# Interface edits to a nanobody against a DUF2141 protein

A loop phenylalanine offers its aromatic ring as a contact point on the target, a DUF2141 domain-containing protein from Alphaproteobacteria. The site also includes aromatic strand residues and loops that mix charged and nonpolar side chains.

Target sequence: MPPARADTLVVTVRDIRSSEGDIRIALYNSADNFLVDGRTAATQSLSAQEGAVTFVFANLRPGIYAAAAFHDENRSGDFDTNFIGLPREGYGFSNGARALLGPPAFEDASVELVRSSAETDLPMNY

Starting nanobody: QVQLVESGGGLVQAGGSLRLSCAASGSIRSILTMGWYRQAPGKQRELVAAISRDGEIAYADSVKGRFTLSRDNAKNTVYLQMNSLKPEDTAVYYCNVFAFETYWGQGTQVTVSS

Here is the predicted structure of the unmutated complex.
Amino acid sequence: MPPARADTLVVTVRDIRSSEGDIRIALYNSADNFLVDGRTAATQSLSAQEGAVTFVFANLRPGIYAAAAFHDENRSGDFDTNFIGLPREGYGFSNGARALLGPPAFEDASVELVRSSAETDLPMNY
Amino acid sequence: QVQLVESGGGLVQAGGSLRLSCAASGSIRSILTMGWYRQAPGKQRELVAAISRDGEIAYADSVKGRFTLSRDNAKNTVYLQMNSLKPEDTAVYYCNVFAFETYWGQGTQVTVSS
């Protein structure tokens, strides 16, 4: 019988440099799904606020989660100029996991959700 | 939605050279890293070379001094120049792009005969 969907994960996205655009965040619930297109457990988007924005993910099953977020400052979404034609977007992972030479490991960004609620920080890097 | 087009693999004698190319296209947000991994039969996939959006480049120890990664930002393309190839370099080489999501090429075979 699968675990009930009643738990809440709170993610505070920190170090947001401007109030322009949106903060977009995704949750992943396994290493195999981590950062794989189409494999998110949940997603949200909120208007950016300089400093911090808090996301609440309700109705989750207990488990291990990782979050990734980026700051879409221009709401551009453009795909053909990603290296050159756009400002550097902010990005971050829960627990401050870093993407130095590739994606961080799921385990480095993991938050355990076992008893109704958990909280984690997600510092933005520009 | 995201496509990676790899090219440049093949068969070469030891001491020879090959140049791999990987072009990313489609619905790609900001690219954080691009690079190459390889997988020989019976082994785990391993990093060969990668470049970050800051321009920092890393190489596996086994290829330093022989392989050179470069990129063309206007084309979202990375190149791997492979010189002084050894039989141990025989593997399927996979392009990898990390842009908040991870994308892999289909792989290109590199075979180095002794």

All structures and binding effects here are computed, and only experiments could confirm them. Numbering is sequential along each chain and follows no antibody scheme. Each trial edits the binder, starting from the baseline, the best design so far.

## Trial 1: T102M

T102 in CDR3 forms a backbone-to-backbone hydrogen bond with target L35. Replacing it with methionine leaves the score about level, and the baseline stays. M102 adds contact with target P103 and keeps the bond, which needs no particular side chain. Binder F98 loses target A99 and P104, possibly offsetting the gain.

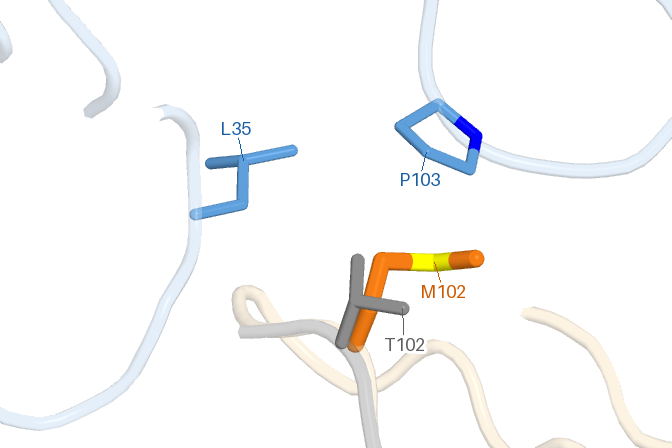
T102M beside target L35 and P103, with the old side chain gray, the new one orange and target residues blue. The close-ups each come from a single predicted structure, whose polar contacts are dashed; the text follows the consensus of the predictions, so the two can differ.

## Trial 2: F100R

F100 in CDR3 rests against target A69, F70 and Y91. Arginine is superior by the score and enters the baseline. It still touches target F70 and forms salt bridges with D72 and E89. Pairing with these acids probably outweighs both the lost packing and the nearby positive charge of target R24.

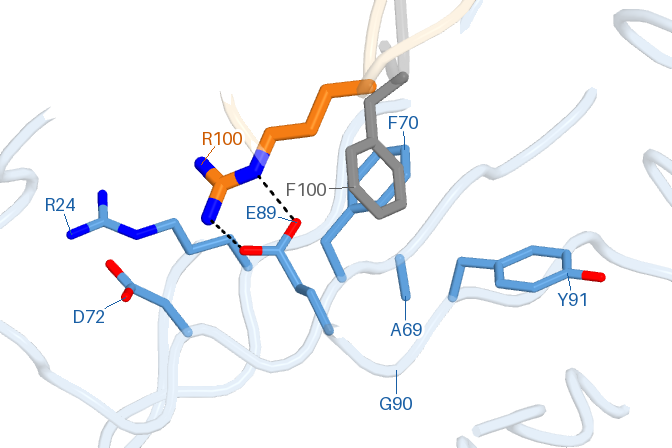
F100R with target R24, F70, D72, E89 and Y91.

## Trial 3: T102W

Tryptophan replaces T102, the backbone partner of target L35. The edit is computed to be strongly unfavorable and is dropped. W102 keeps the bond and lies against target L35 and P103, so the contacts do not explain the decline. Its rigid ring may be too bulky where flexible methionine is tolerated.

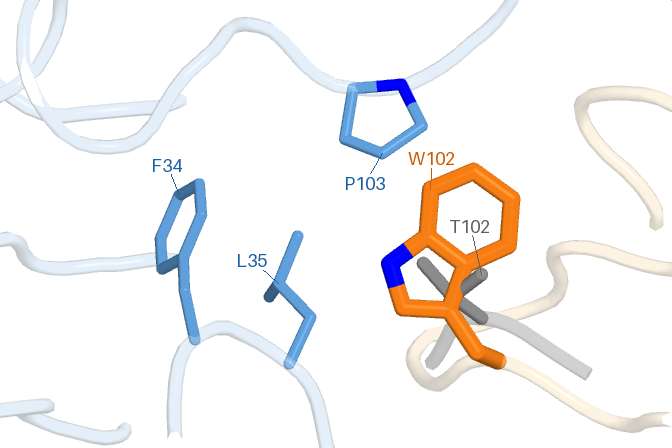
T102W with target F34, L35 and P103.

## Trial 4: L32I, S52N, F98L and R100F

Binder L32 touches target Y91, S52 grazes target L100, F98 spans a patch including target L35, F93 and P103, and R100 pairs with the two acids. The combination is far inferior by the score and is discarded.

The pose shifts. I32 keeps its contact and N52 bonds to the target L100 backbone, but L98 retains only target P103 and F100 cannot form salt bridges. These CDR3 losses are plausible causes.

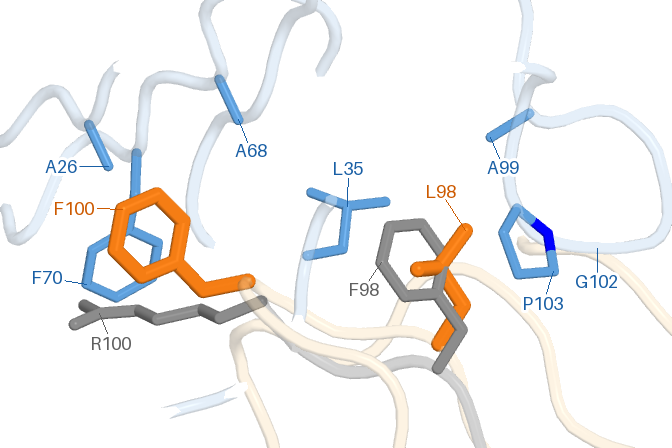
R100F and F98L with target L35, A68, F70 and P103.

## Trial 5: F98W, E101I and T102V

In CDR3, F98 covers its nonpolar patch, E101 touches target L35 and the like-charged D37, and T102 bonds to target L35. Together the edits are computed to be favorable, giving a new baseline.

W98 contacts target Y91, F93, G102 and P103. I101 keeps its partners without the charge, while V102 preserves the bond and adds packing against target L35. A broader ring and relief of repulsion could both contribute, though neither is isolated.

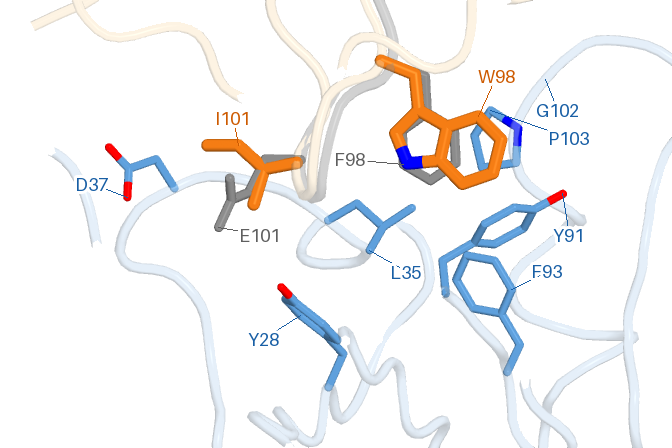
F98W and E101I with target L35, D37, Y91, F93 and P103.

## Trial 6: S27H, S30G, R53K and D54Y

In CDR1, S27 has no stable partner and S30 touches target E89. In CDR2, R53 contacts target R88 and Y91 and bonds to the E89 backbone, while D54 forms a salt bridge with target R88. By the score, this variant is far inferior, so the baseline stands.

H27 gains a bond to the target D80 backbone, but G30 scarcely reaches target E89, and K53 and Y54 merely rest against target R88. Losing the polar CDR2 contacts probably outweighs the gain.

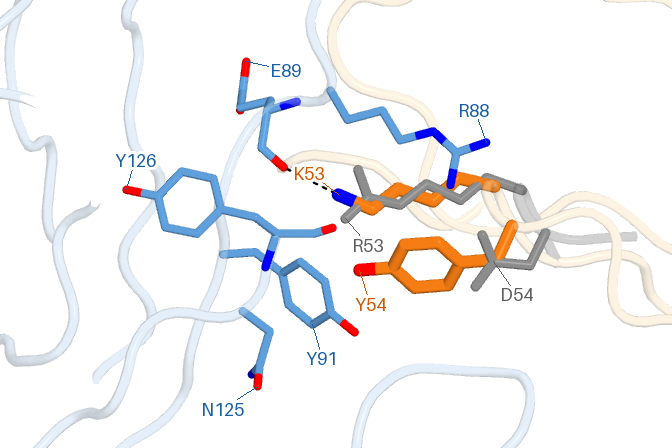
R53K and D54Y with target R88, E89 and Y91.

## Trial 7: L32I

L32 in CDR1 lies against target Y91. Isoleucine is computed to be roughly neutral and is not adopted. It touches the same ring, and binder S30 gains a bond to the target E89 backbone. Either nonpolar isomer appears to suit this surface.

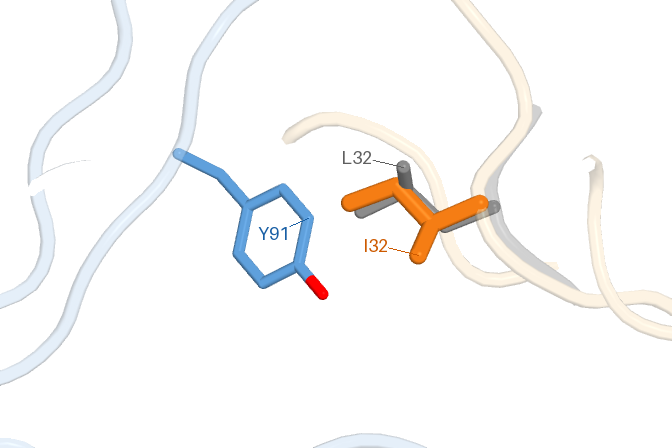
L32I beside target Y91.

## Trial 8: G26Q, R100I and V102M

Binder G26 brushes target T81, R100 bridges to target D72 and E89, and V102 holds target L35. The set is computed to be strongly unfavorable and is left behind. In a shifted pose, Q26 has no lasting partner, I100 touches target F70 and Y91 without salt bridges, and M102 trades the backbone bond for contact with target P103. Weaker CDR3 anchoring is a likely explanation.

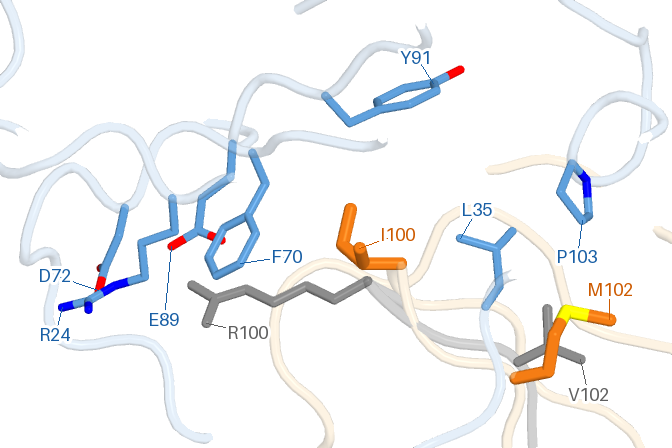
R100I and V102M with target L35, F70, D72, E89 and P103.

## Trial 9: R100K

R100 contacts target F70, D72 and E89. Lysine is inferior by the score, so arginine remains. K100 keeps target F70 but forms neither salt bridge. Positive charge alone seems insufficient, perhaps because arginine's longer reach and forked guanidinium group let it engage both acids.

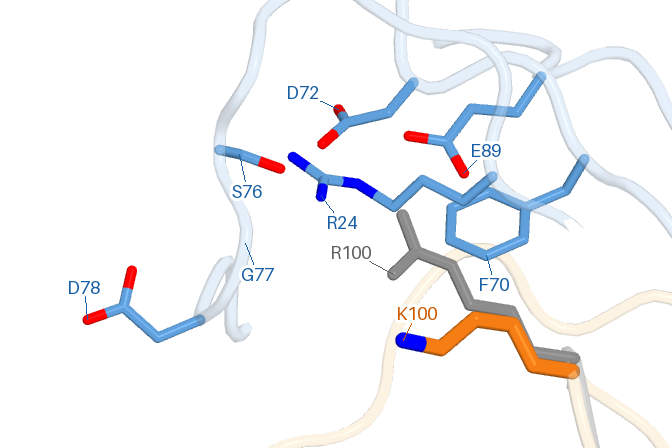
R100K with target F70, D72 and E89.

## Trial 10: I31L, L32H, S52T and I57P

Binder I31 and L32 touch target F83 and Y91 respectively, while S52 and I57 skim target L101. These edits are computed to be unfavorable and are not kept.

L31 and H32 retain their partners, and T52 and P57 make little contact. Despite gains elsewhere, binder R53 loses target Y91 and its bond to the E89 backbone. The cost may therefore come indirectly, through a disturbed CDR2.

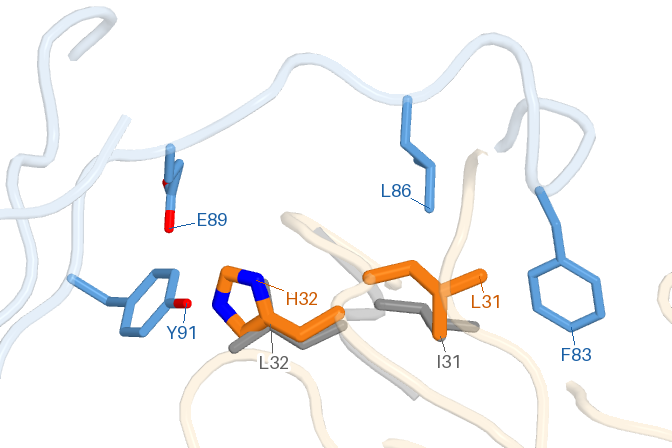
I31L and L32H with target F83, L86, E89 and Y91.

## Trial 11: S27Y, R29L, D54Q and I101W

S27 lacks a stable partner, while R29 here forms salt bridges with target D72 and E89 and a hydrogen bond with target N74. D54 pairs with target R88, and I101 touches target L35 and D37. The result is far inferior by the score, leaving the baseline unchanged.

The pose moves, with Y27 against target T81 and W101 against target V36 and D37. L29 and Q54 lose the salt bridges, and binder residues 30 to 32 lose their packing, which together may explain the decline.

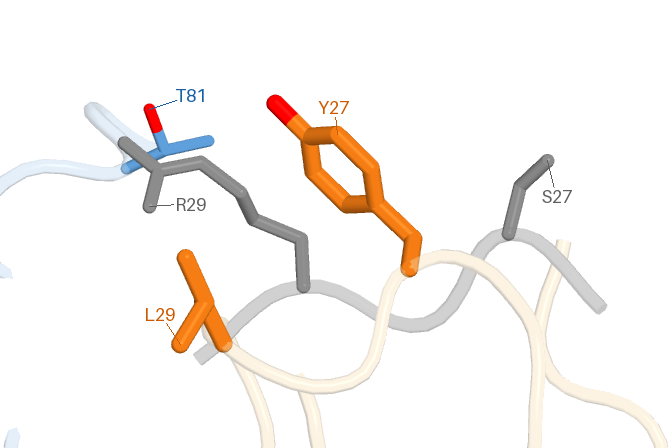
R29L and S27Y with target T81, the old binder laid onto the new pose.

## Trial 12: A58V

A58 in CDR2 touches target L101. Valine makes no clear difference to the score and is not retained. V58 keeps that contact and binder A50 joins it, suggesting that extra nonpolar bulk here adds little.

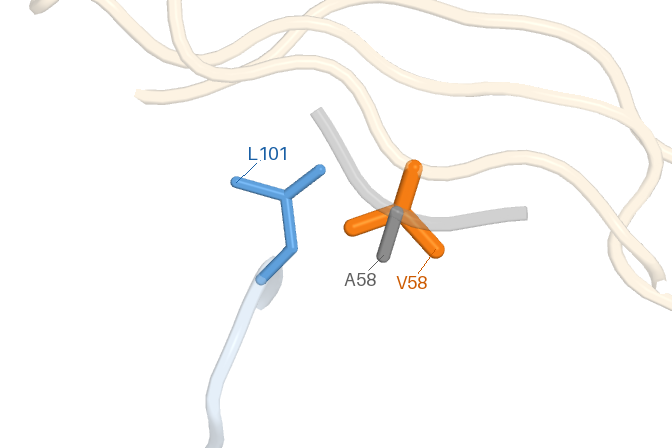
A58V beside target L101.

## Trial 13: L32I, E56L, A58G and A99S

L32 contacts target Y91, E56 only grazes target L101, A58 rests on that leucine, and A99 has no consistent partner. The combined variant is superior by the score and becomes the baseline.

L56 now lies against target L100 and L101, while G58 nearly loses contact. I32 keeps target Y91, and S99 remains unengaged. Binder R29 gains a salt bridge with target D78, and S30 a bond to the target E89 backbone. Leucine plausibly suits the target's leucine pair better than glutamate, but E56L is not tested alone.

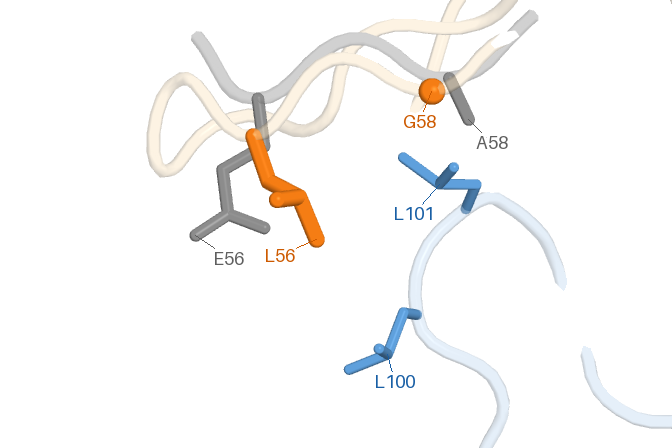
E56L and A58G with target L100 and L101.

## Trial 14: G26Y

G26 in CDR1 makes marginal contact with target D80. With tyrosine the score is essentially unchanged, and glycine stays. Y26 finds no stable partner, which probably explains its lack of benefit. Binder S30 loses its bond to target E89, while A50 gains contact with target L101.

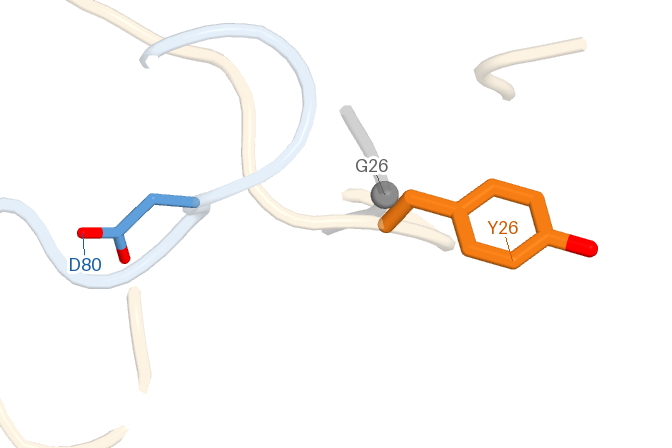
G26Y with target D80.

## Trial 15: S30V, I31M and I32L

S30 touches target R88 and E89 and bonds to the latter's backbone, while I31 and I32 meet target F83 and Y91. The edits are computed to be about neutral and are not carried forward. V30 touches target E89 without the bond, M31 disengages, and L32 keeps target Y91. This stretch of CDR1 appears to tolerate some lost contact.

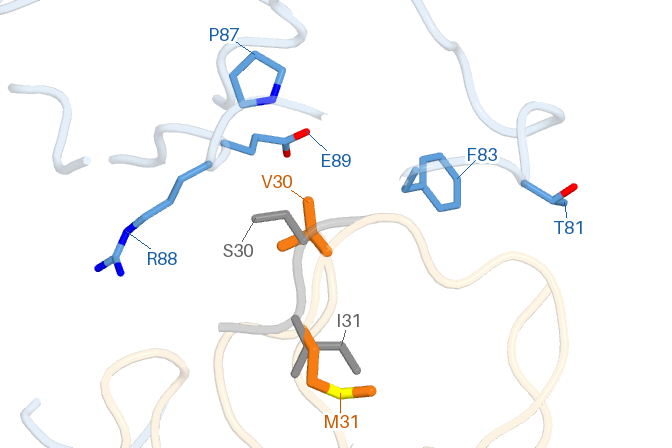
S30V and I31M with target F83, R88 and E89.

## Trial 16: M34V, D54S and R100M

M34 in CDR1 touches target F83, D54 pairs with target R88, and R100 with target D72 and E89. The variant is inferior by the score and is set aside. V34 keeps its contact, S54 hardly reaches target R88, and M100 rests against target R24 and F70. Binder R29 also loses target D78. The missing salt bridges are the likely cost, although their shares cannot be separated.

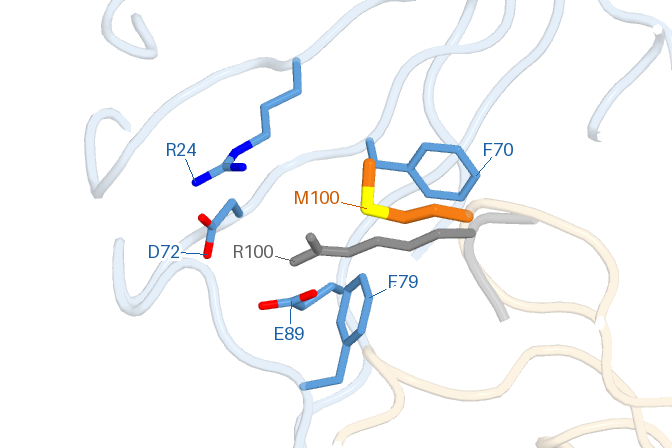
R100M with target R24, F70, D72 and E89.

## The final design

The overall best design comes from trial 13 and carries L32I, E56L, A58G, F98W, A99S, F100R, E101I and T102V. It is far superior to the start by the score, and its interface is predicted with confidence.

Final sequence: QVQLVESGGGLVQAGGSLRLSCAASGSIRSIITMGWYRQAPGKQRELVAAISRDGLIGYADSVKGRFTLSRDNAKNTVYLQMNSLKPEDTAVYYCNVWSRIVYWGQGTQVTVSS

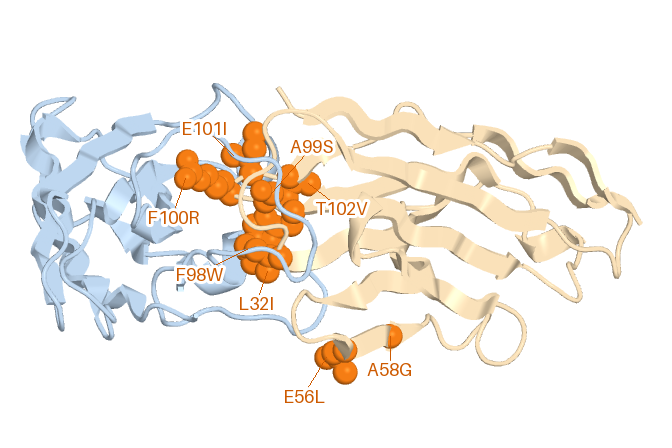
The final complex, with the target pale blue, the binder pale orange and side chains that differ from the start as orange spheres.

## What this target wants from a binder

The predictions most clearly favor arginine at binder position 100, against target F70 and paired with D72 and E89. Phenylalanine and lysine are each inferior in direct comparisons. Elsewhere in CDR3, they favor, as a group, tryptophan at 98 over target Y91, F93 and P103, and branched nonpolar residues at 101 and 102 beside target L35, with the backbone bond intact.

In CDR2, combined edits suggest keeping R53 and D54 against target R88 and E89, and placing leucine at 56 by target L100 and L101. CDR1 supplies nonpolar contacts to target F83 and Y91, with either leucine or isoleucine accepted at 32.

The predictions disfavor tryptophan at 102 and every tested combination that removes the salt bridges of binder D54 or R100. Added bulk alone at 26 or 58 brings no computed benefit.